An asparagine on an exposed loop sits in the middle of this binding site, with a strand bearing a phenylalanine close by. The target is the N-terminal domain of Lon protease 2 from Herpetosiphon aurantiacus, and the binder is a nanobody. All structures and binding effects here are computed rather than measured.

Target sequence: LPVLPLINTVLFPTMVTPLFVARELSMAAIEAAMSADRQIVAVAQRAIEIEEHDTSQLYQVGVIAHIERVLKLPDGTTSVLVQGQQRVQIVDWLATEPYINAQVQIIEPDHESSLAIEAMMRGVLASYEKVVKLSRTMPDDAYVAALNLEDASALADLIASTLPLDIVRRQQLLELFEVEERLRRLSVVLSQEI

Starting nanobody: EVQLVESGGGLVQAGGSLRLSCAASGFIFSIFQMGWYRQAPGKQRVVVASINNQGSTEYANSVKGRFTISRDNAKNTVYLQMNSLKPEDTAVYYCARIPHTSPKPLGSWGQGTQVTVSS

Numbering runs sequentially along each chain, without an antibody scheme. At the start, the binder's CDR2 loop surrounds that asparagine, target Asn8, while CDR1 and CDR3 meet target Phe20. Each trial mutates the working design, the best so far, and is compared with it.

## Trial 1: Q54L, P99L, H100D

Problem: Binder Gln54 hydrogen-bonds to the backbone of target Ser161, Pro99 rests on target Phe20 and Ala22, and His100 contacts target Thr9, Leu19 and Phe20. What do Q54L, P99L and H100D do together?

Solution: Predicted affinity is slightly lower, so the starting design stays. Leu54 cannot make the hydrogen bond, and Asp100 packs only against target Leu19. Either loss could contribute.

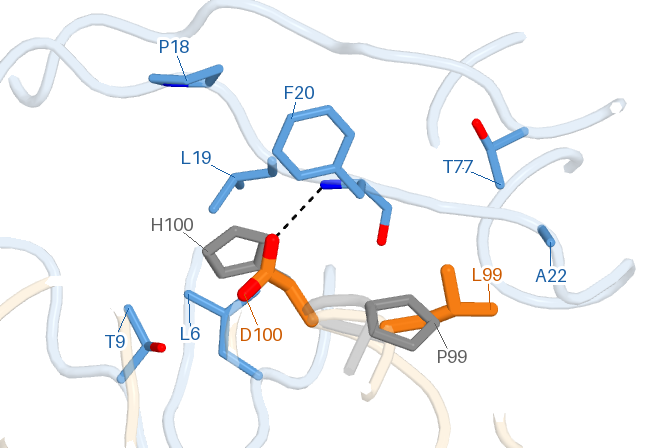
H100D and P99L near target Thr9, Leu19, Phe20 and Ala22, with old side chains gray, new ones orange and target residues blue. These views use one predicted model apiece and draw its polar contacts as dashes; the text goes by what most predictions agree on, which may be fewer bonds.

## Trial 2: Q54N, E58Q, P99L

Problem: Binder Glu58 bonds to the backbone of target Asn8 and lies against target Ile48 and Ile167. How does E58Q fare alongside Q54N, beside target Ser161, and P99L, on target Phe20?

Solution: This is a better predicted binder and becomes the working design. Asn54 keeps the bond to target Ser161, Leu99 reaches target Thr77, and Gln58 adds a bond to the backbone of target Gln45. An amide can donate hydrogen bonds where a carboxylate cannot, which may help, though no mutation is isolated here.

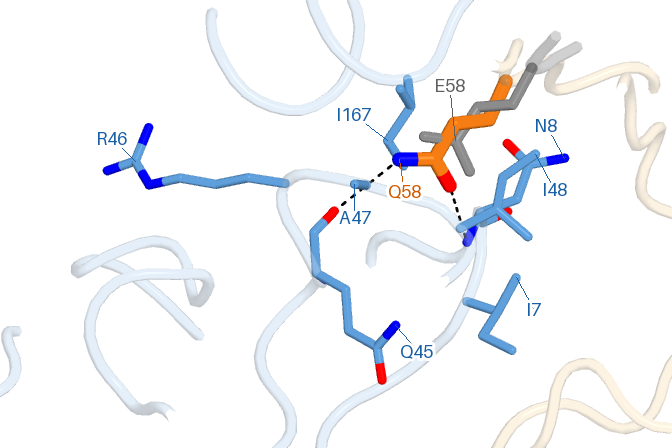
E58Q among target Asn8, Gln45, Ile48 and Ile167.

## Trial 3: L106G

Problem: Binder Leu106, in CDR3, grazes target Asp75 and Thr77. What happens when L106G removes its side chain?

Solution: The mutation is predicted to be neutral and is not kept. Glycine remains near the same residues, suggesting that the leucine contributes little.

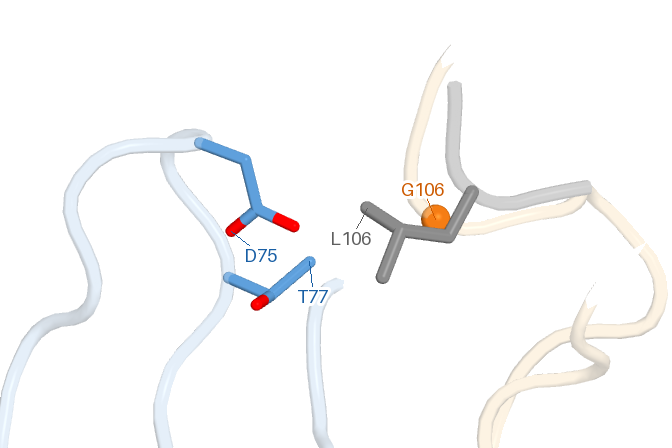
L106G beside target Asp75 and Thr77.

## Trial 4: P103K

Problem: Binder Pro103, in CDR3, sits against target Ile7 and Glu49. How does the positive charge of P103K fare?

Solution: The calculation disfavors it, and proline stays. Lys103 touches target Glu49 without forming a salt bridge and loses target Ile7, so it probably gives up nonpolar contact for little return.

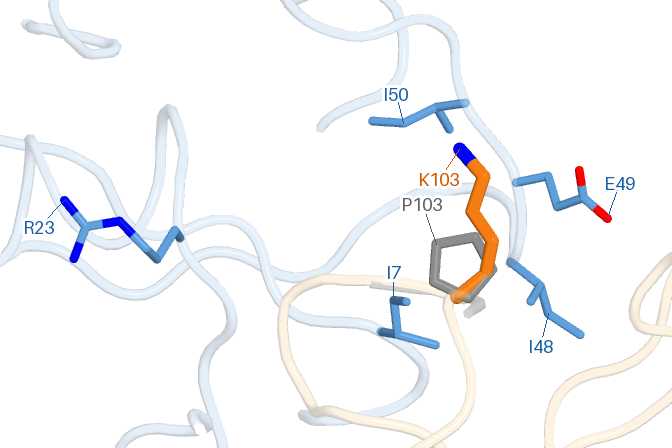
P103K near target Ile7 and Glu49.

## Trial 5: I98L

Problem: Binder Ile98, in CDR3, makes only glancing contact with target Ile7. Does moving its branch point with I98L matter?

Solution: Predicted affinity is about the same, and isoleucine stays. Leucine is just as peripheral, which probably explains the indifference.

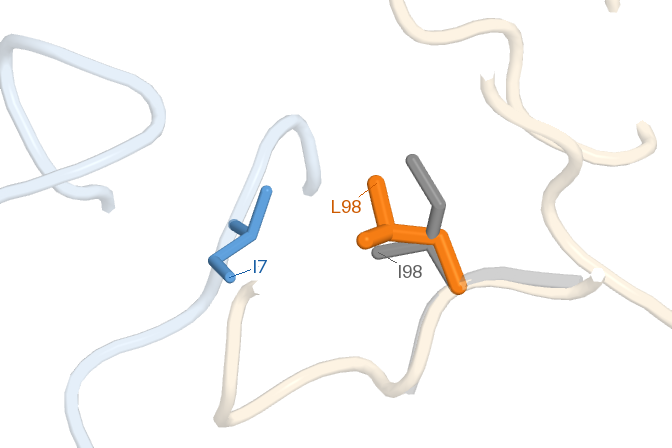
I98L beside target Ile7.

## Trial 6: S56Y

Problem: Binder Ser56, in CDR2, hydrogen-bonds to target Asn8 through both backbone and side chain. What does the aromatic ring of S56Y do?

Solution: The predicted effect is negative, and the mutation is dropped. Tyr56 lies against target Asn8, Thr9, Ser161 and Arg170, but binder Gln33, Asn54 and Thr57 lose hydrogen bonds. The ring seems to gain its contacts by crowding its neighbours.

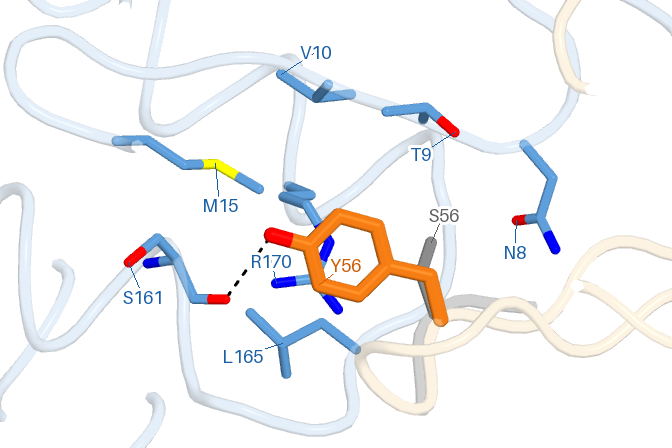
S56Y among target Asn8, Thr9, Ser161 and Arg170.

## Trial 7: F32Q, Q33P, H100D

Problem: Binder Phe32 and His100 both contact target Phe20, while binder Gln33 bonds to target Asn8 and the backbone of target Ile7. What follows from F32Q, Q33P and H100D?

Solution: The result is a poorer predicted binder and is set aside. Gln32 and Asp100 give up packing on target Phe20, and Pro33 reaches that ring but loses the glutamine's hydrogen bonds. The individual costs cannot be separated here.

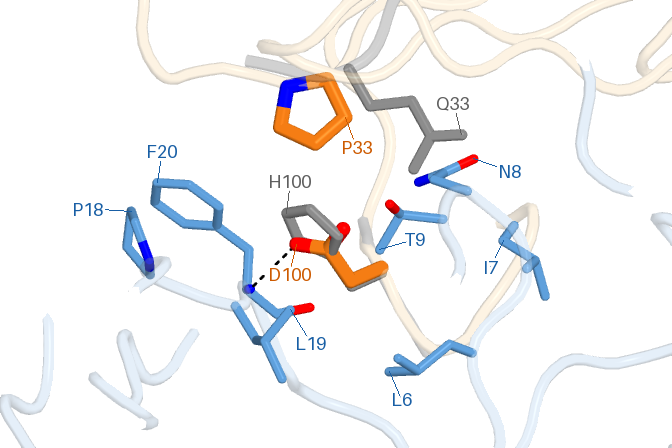
H100D and Q33P near target Ile7, Asn8, Leu19 and Phe20.

## Trial 8: Q33H

Problem: Binder Gln33 links CDR1 to target Ile7 and Asn8. How does another polar side chain, introduced by Q33H, compare?

Solution: It is predicted to be deleterious, so glutamine stays. His33 leans on target Ile7 but makes neither hydrogen bond. A rigid ring probably cannot place its polar atoms where the flexible amide does.

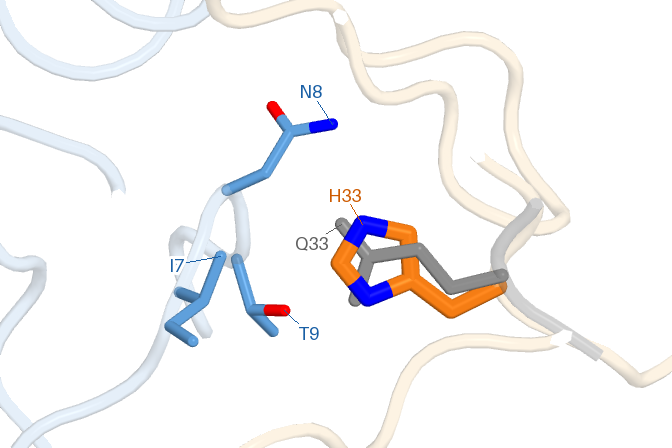
Q33H beside target Ile7, Asn8 and Thr9.

## Trial 9: G55Y

Problem: Binder Gly55, in CDR2, skims target Pro164, Leu165 and Arg170. What comes of adding a large side chain with G55Y?

Solution: Predicted affinity hardly moves, and glycine stays. Tyr55 contacts target Thr137 and Pro164 and bonds to the former's backbone. These new contacts do not explain the lack of change.

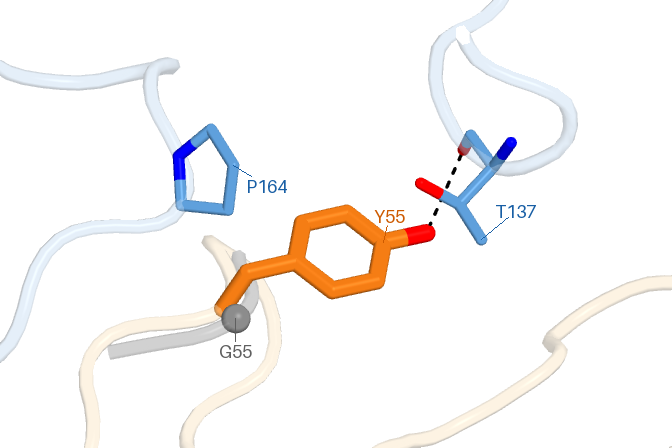
G55Y beside target Thr137 and Pro164.

## Trial 10: T101I

Problem: Binder Thr101, in CDR3, nestles against target Leu4, Val21 and Ser26 and bonds to the backbone of target Ala22. Does T101I suit this largely nonpolar spot?

Solution: Predicted affinity is far lower, and threonine stays. Ile101 keeps the packing and adds target Leu6, but has no hydroxyl for the bond to target Ala22. That loss, together with extra bulk in a snug space, is the likely cause.

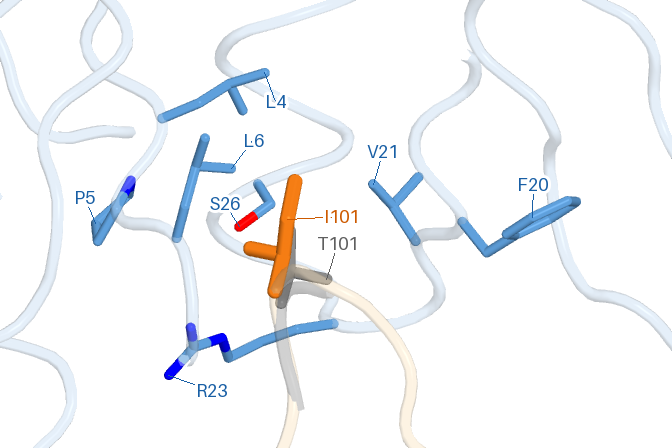
T101I among target Leu4, Leu6, Val21 and Ser26.

## Trial 11: S56G

Problem: The hydroxyl of binder Ser56 bonds to target Asn8. What happens when S56G removes it?

Solution: The calculation favors this mutation, and it joins the working design. Gly56 retains the backbone bond to target Asn8, binder Ser50 now packs against that residue, and the backbone of binder Thr57 bonds to target Arg170. Given the tyrosine result, less bulk here probably lets CDR2 seat more closely.

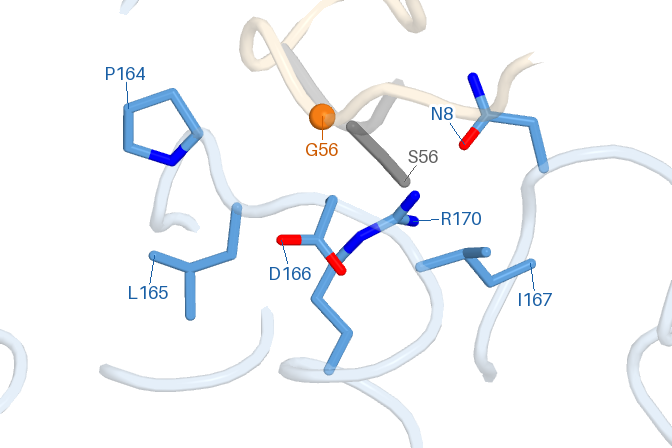
S56G near target Asn8, Leu165 and Arg170.

## Trial 12: S50L, I51Q, L106S

Problem: Binder Ser50 hydrogen-bonds to target Asn8, which binder Ile51 only brushes, and binder Leu106 now rests on target Thr77. What do S50L, I51Q and L106S do?

Solution: Their predicted effect is negative, and none is kept. Leu50 touches target Asn8 and Ile48 without hydrogen bonding, Gln51 remains marginal, and Ser106 leaves the interface. The lost polar bonds are a plausible cause, though not an isolated one.

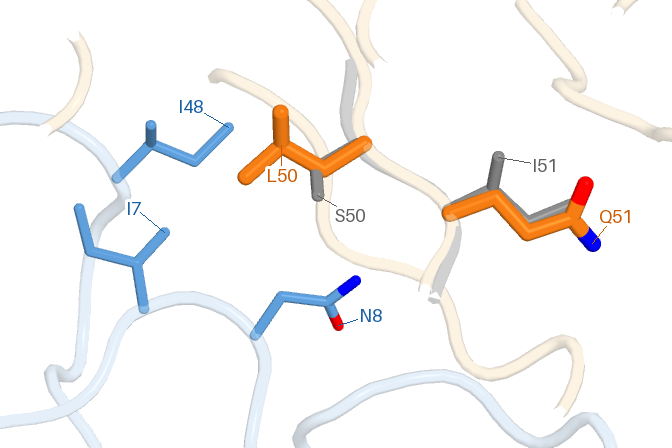
S50L and I51Q near target Ile7, Asn8 and Ile48.

## Trial 13: Q58N

Problem: Binder Gln58 bonds to the backbones of target Asn8 and Gln45 and contacts target Ile48 and Ile167. What if Q58N shortens it by one carbon?

Solution: This is a far poorer predicted binder, so glutamine stays. Asn58 loses those bonds and only skirts the isoleucines. The amide apparently needs the longer chain to reach its partners.

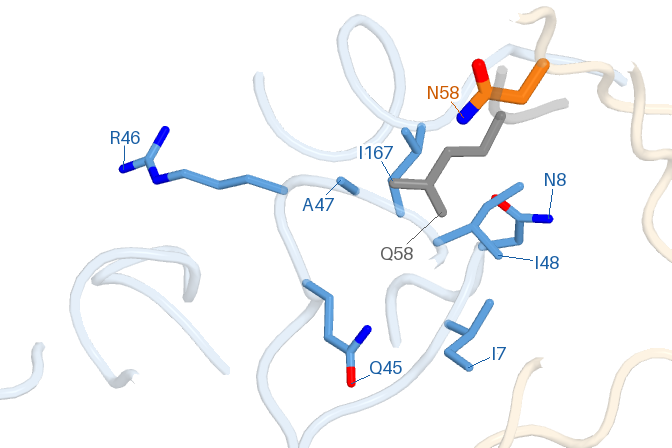
Q58N among target Asn8, Gln45, Ile48 and Ile167.

## Trial 14: I28T

Problem: Binder Ile28, in CDR1, has no consistent contact with the target. Does I28T change anything?

Solution: The predicted effect is neutral, and the mutation is not kept. Thr28 also stays clear of the target, probably leaving little to gain or lose.

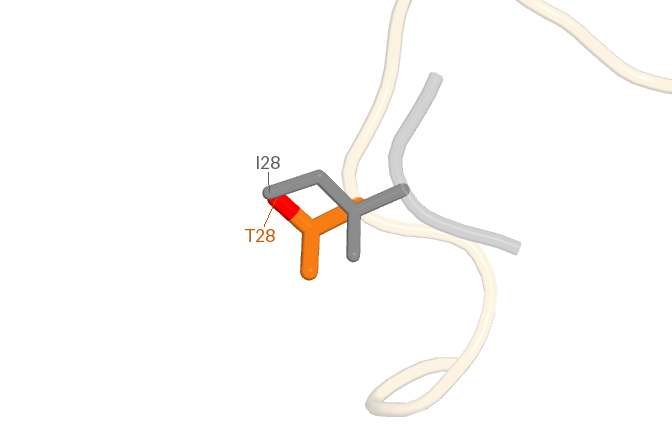
I28T, with no target residue close enough to be drawn.

## Trial 15: H100Y

Problem: Binder His100 pairs its backbone with those of target Ile7 and Phe20, while its ring also bonds to the latter's backbone. How does the larger ring of H100Y compare?

Solution: It is strongly disfavored by the calculation, and histidine stays. Tyr100 keeps the backbone pairing and packing but loses the side-chain bond, and binder Gln33 loses its bond to target Ile7. Tyrosine is probably too long to satisfy this polar site.

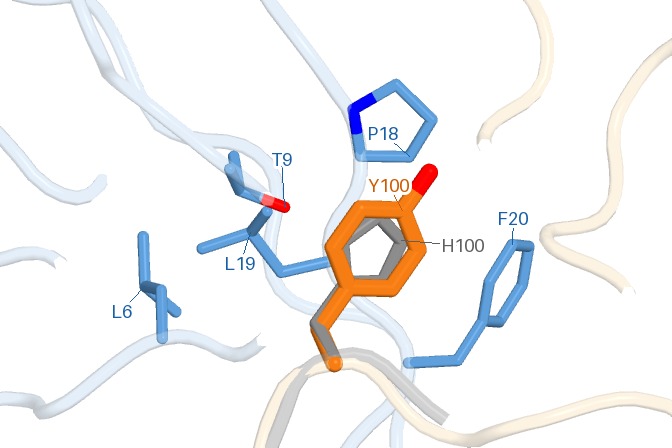
H100Y beside target Thr9, Leu19 and Phe20.

## Trial 16: H100D

Problem: The ring of binder His100 also lies against target Thr9, Leu19 and Phe20. What does H100D do on its own?

Solution: Predicted affinity is essentially unchanged, and histidine stays. Asp100 packs only against target Leu19 but preserves the backbone pairing and a side-chain bond to the backbone of target Phe20. Compact hydrogen bonding thus seems more important than ring packing, hinting that other mutations caused the losses in trials 1 and 7.

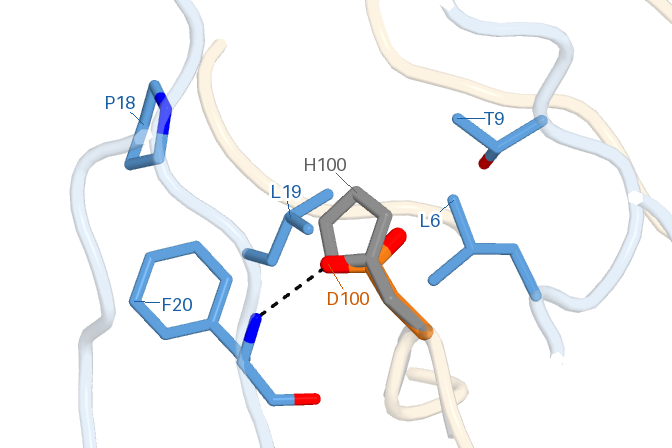
H100D beside target Thr9, Leu19 and Phe20.

## Trial 17: L99P

Problem: Binder Leu99 contacts target Phe20, Ala22 and Thr77. What happens when L99P restores the original residue?

Solution: Predicted affinity is slightly higher, and proline returns to the working design. Pro99 gives up target Thr77, so contacts do not explain the gain, though a stiffer CDR3 might. This suggests that the benefit in trial 2 comes from Q54N, E58Q or both.

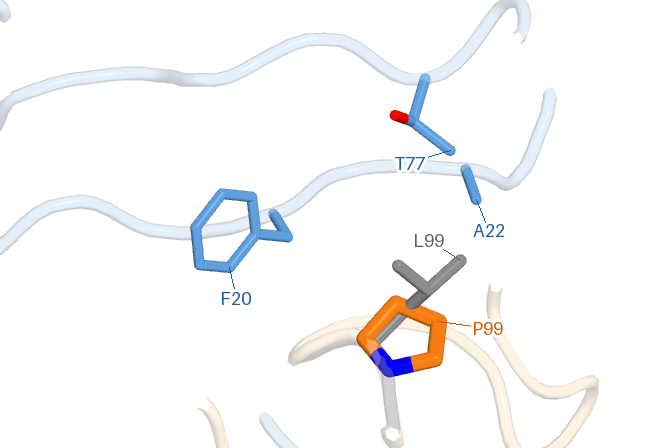
L99P near target Phe20, Ala22 and Thr77.

## Trial 18: N54H, P99I, H100K

Problem: Binder Asn54 now engages target Thr137, Ser161 and Thr162, while binder Pro99 and His100 hold target Phe20. How do N54H, P99I and H100K fare together?

Solution: They are predicted to be highly deleterious and are discarded. The nanobody cannot be placed reliably on the target, leaving no contacts to interpret. A long lysine at position 100 would fit the trouble seen with tyrosine, but any of the mutations could contribute.

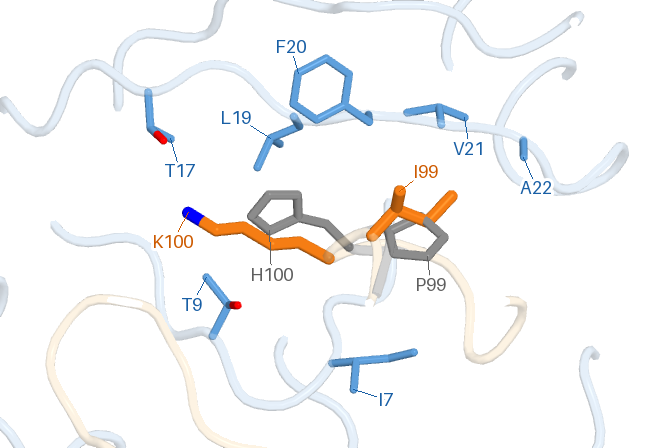
H100K and P99I with target Ile7, Leu19, Phe20 and Ala22.

## What this target wants

The best design carries Q54N, S56G and E58Q, and its predicted affinity is far higher than that of the starting nanobody.

Final nanobody: EVQLVESGGGLVQAGGSLRLSCAASGFIFSIFQMGWYRQAPGKQRVVVASINNNGGTQYANSVKGRFTISRDNAKNTVYLQMNSLKPEDTAVYYCARIPHTSPKPLGSWGQGTQVTVSS

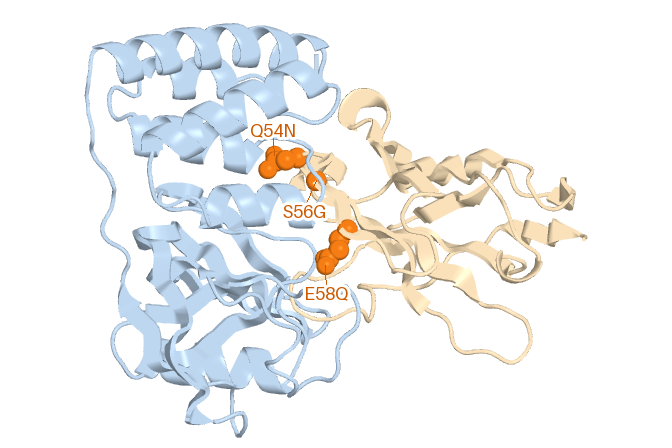
The final complex, with the target pale blue, the binder pale orange and side chains that differ from the start as orange spheres.

The predictions favor a binder that fits closely around target Asn8 and hydrogen-bonds to the target's exposed backbone. In CDR2, that means glycine at 56 and the full reach of glutamine at 58, with small polar residues at 50 and 54 supported less directly. In CDR1, glutamine at 33 is preferred to histidine.

In CDR3, the predictions favor a compact hydrogen-bonding residue at 100, histidine or aspartate, beside target Phe20. They also favor threonine at 101, proline at 103 against target Ile7 and, slightly, proline at 99.

The changes tried at binder positions 28, 55, 98 and 106 make little predicted difference on their own. The ones to avoid add bulk at 56, 100 or 101, shorten the side chain at 58, or trade a hydrogen bond to the target's backbone for extra nonpolar contact.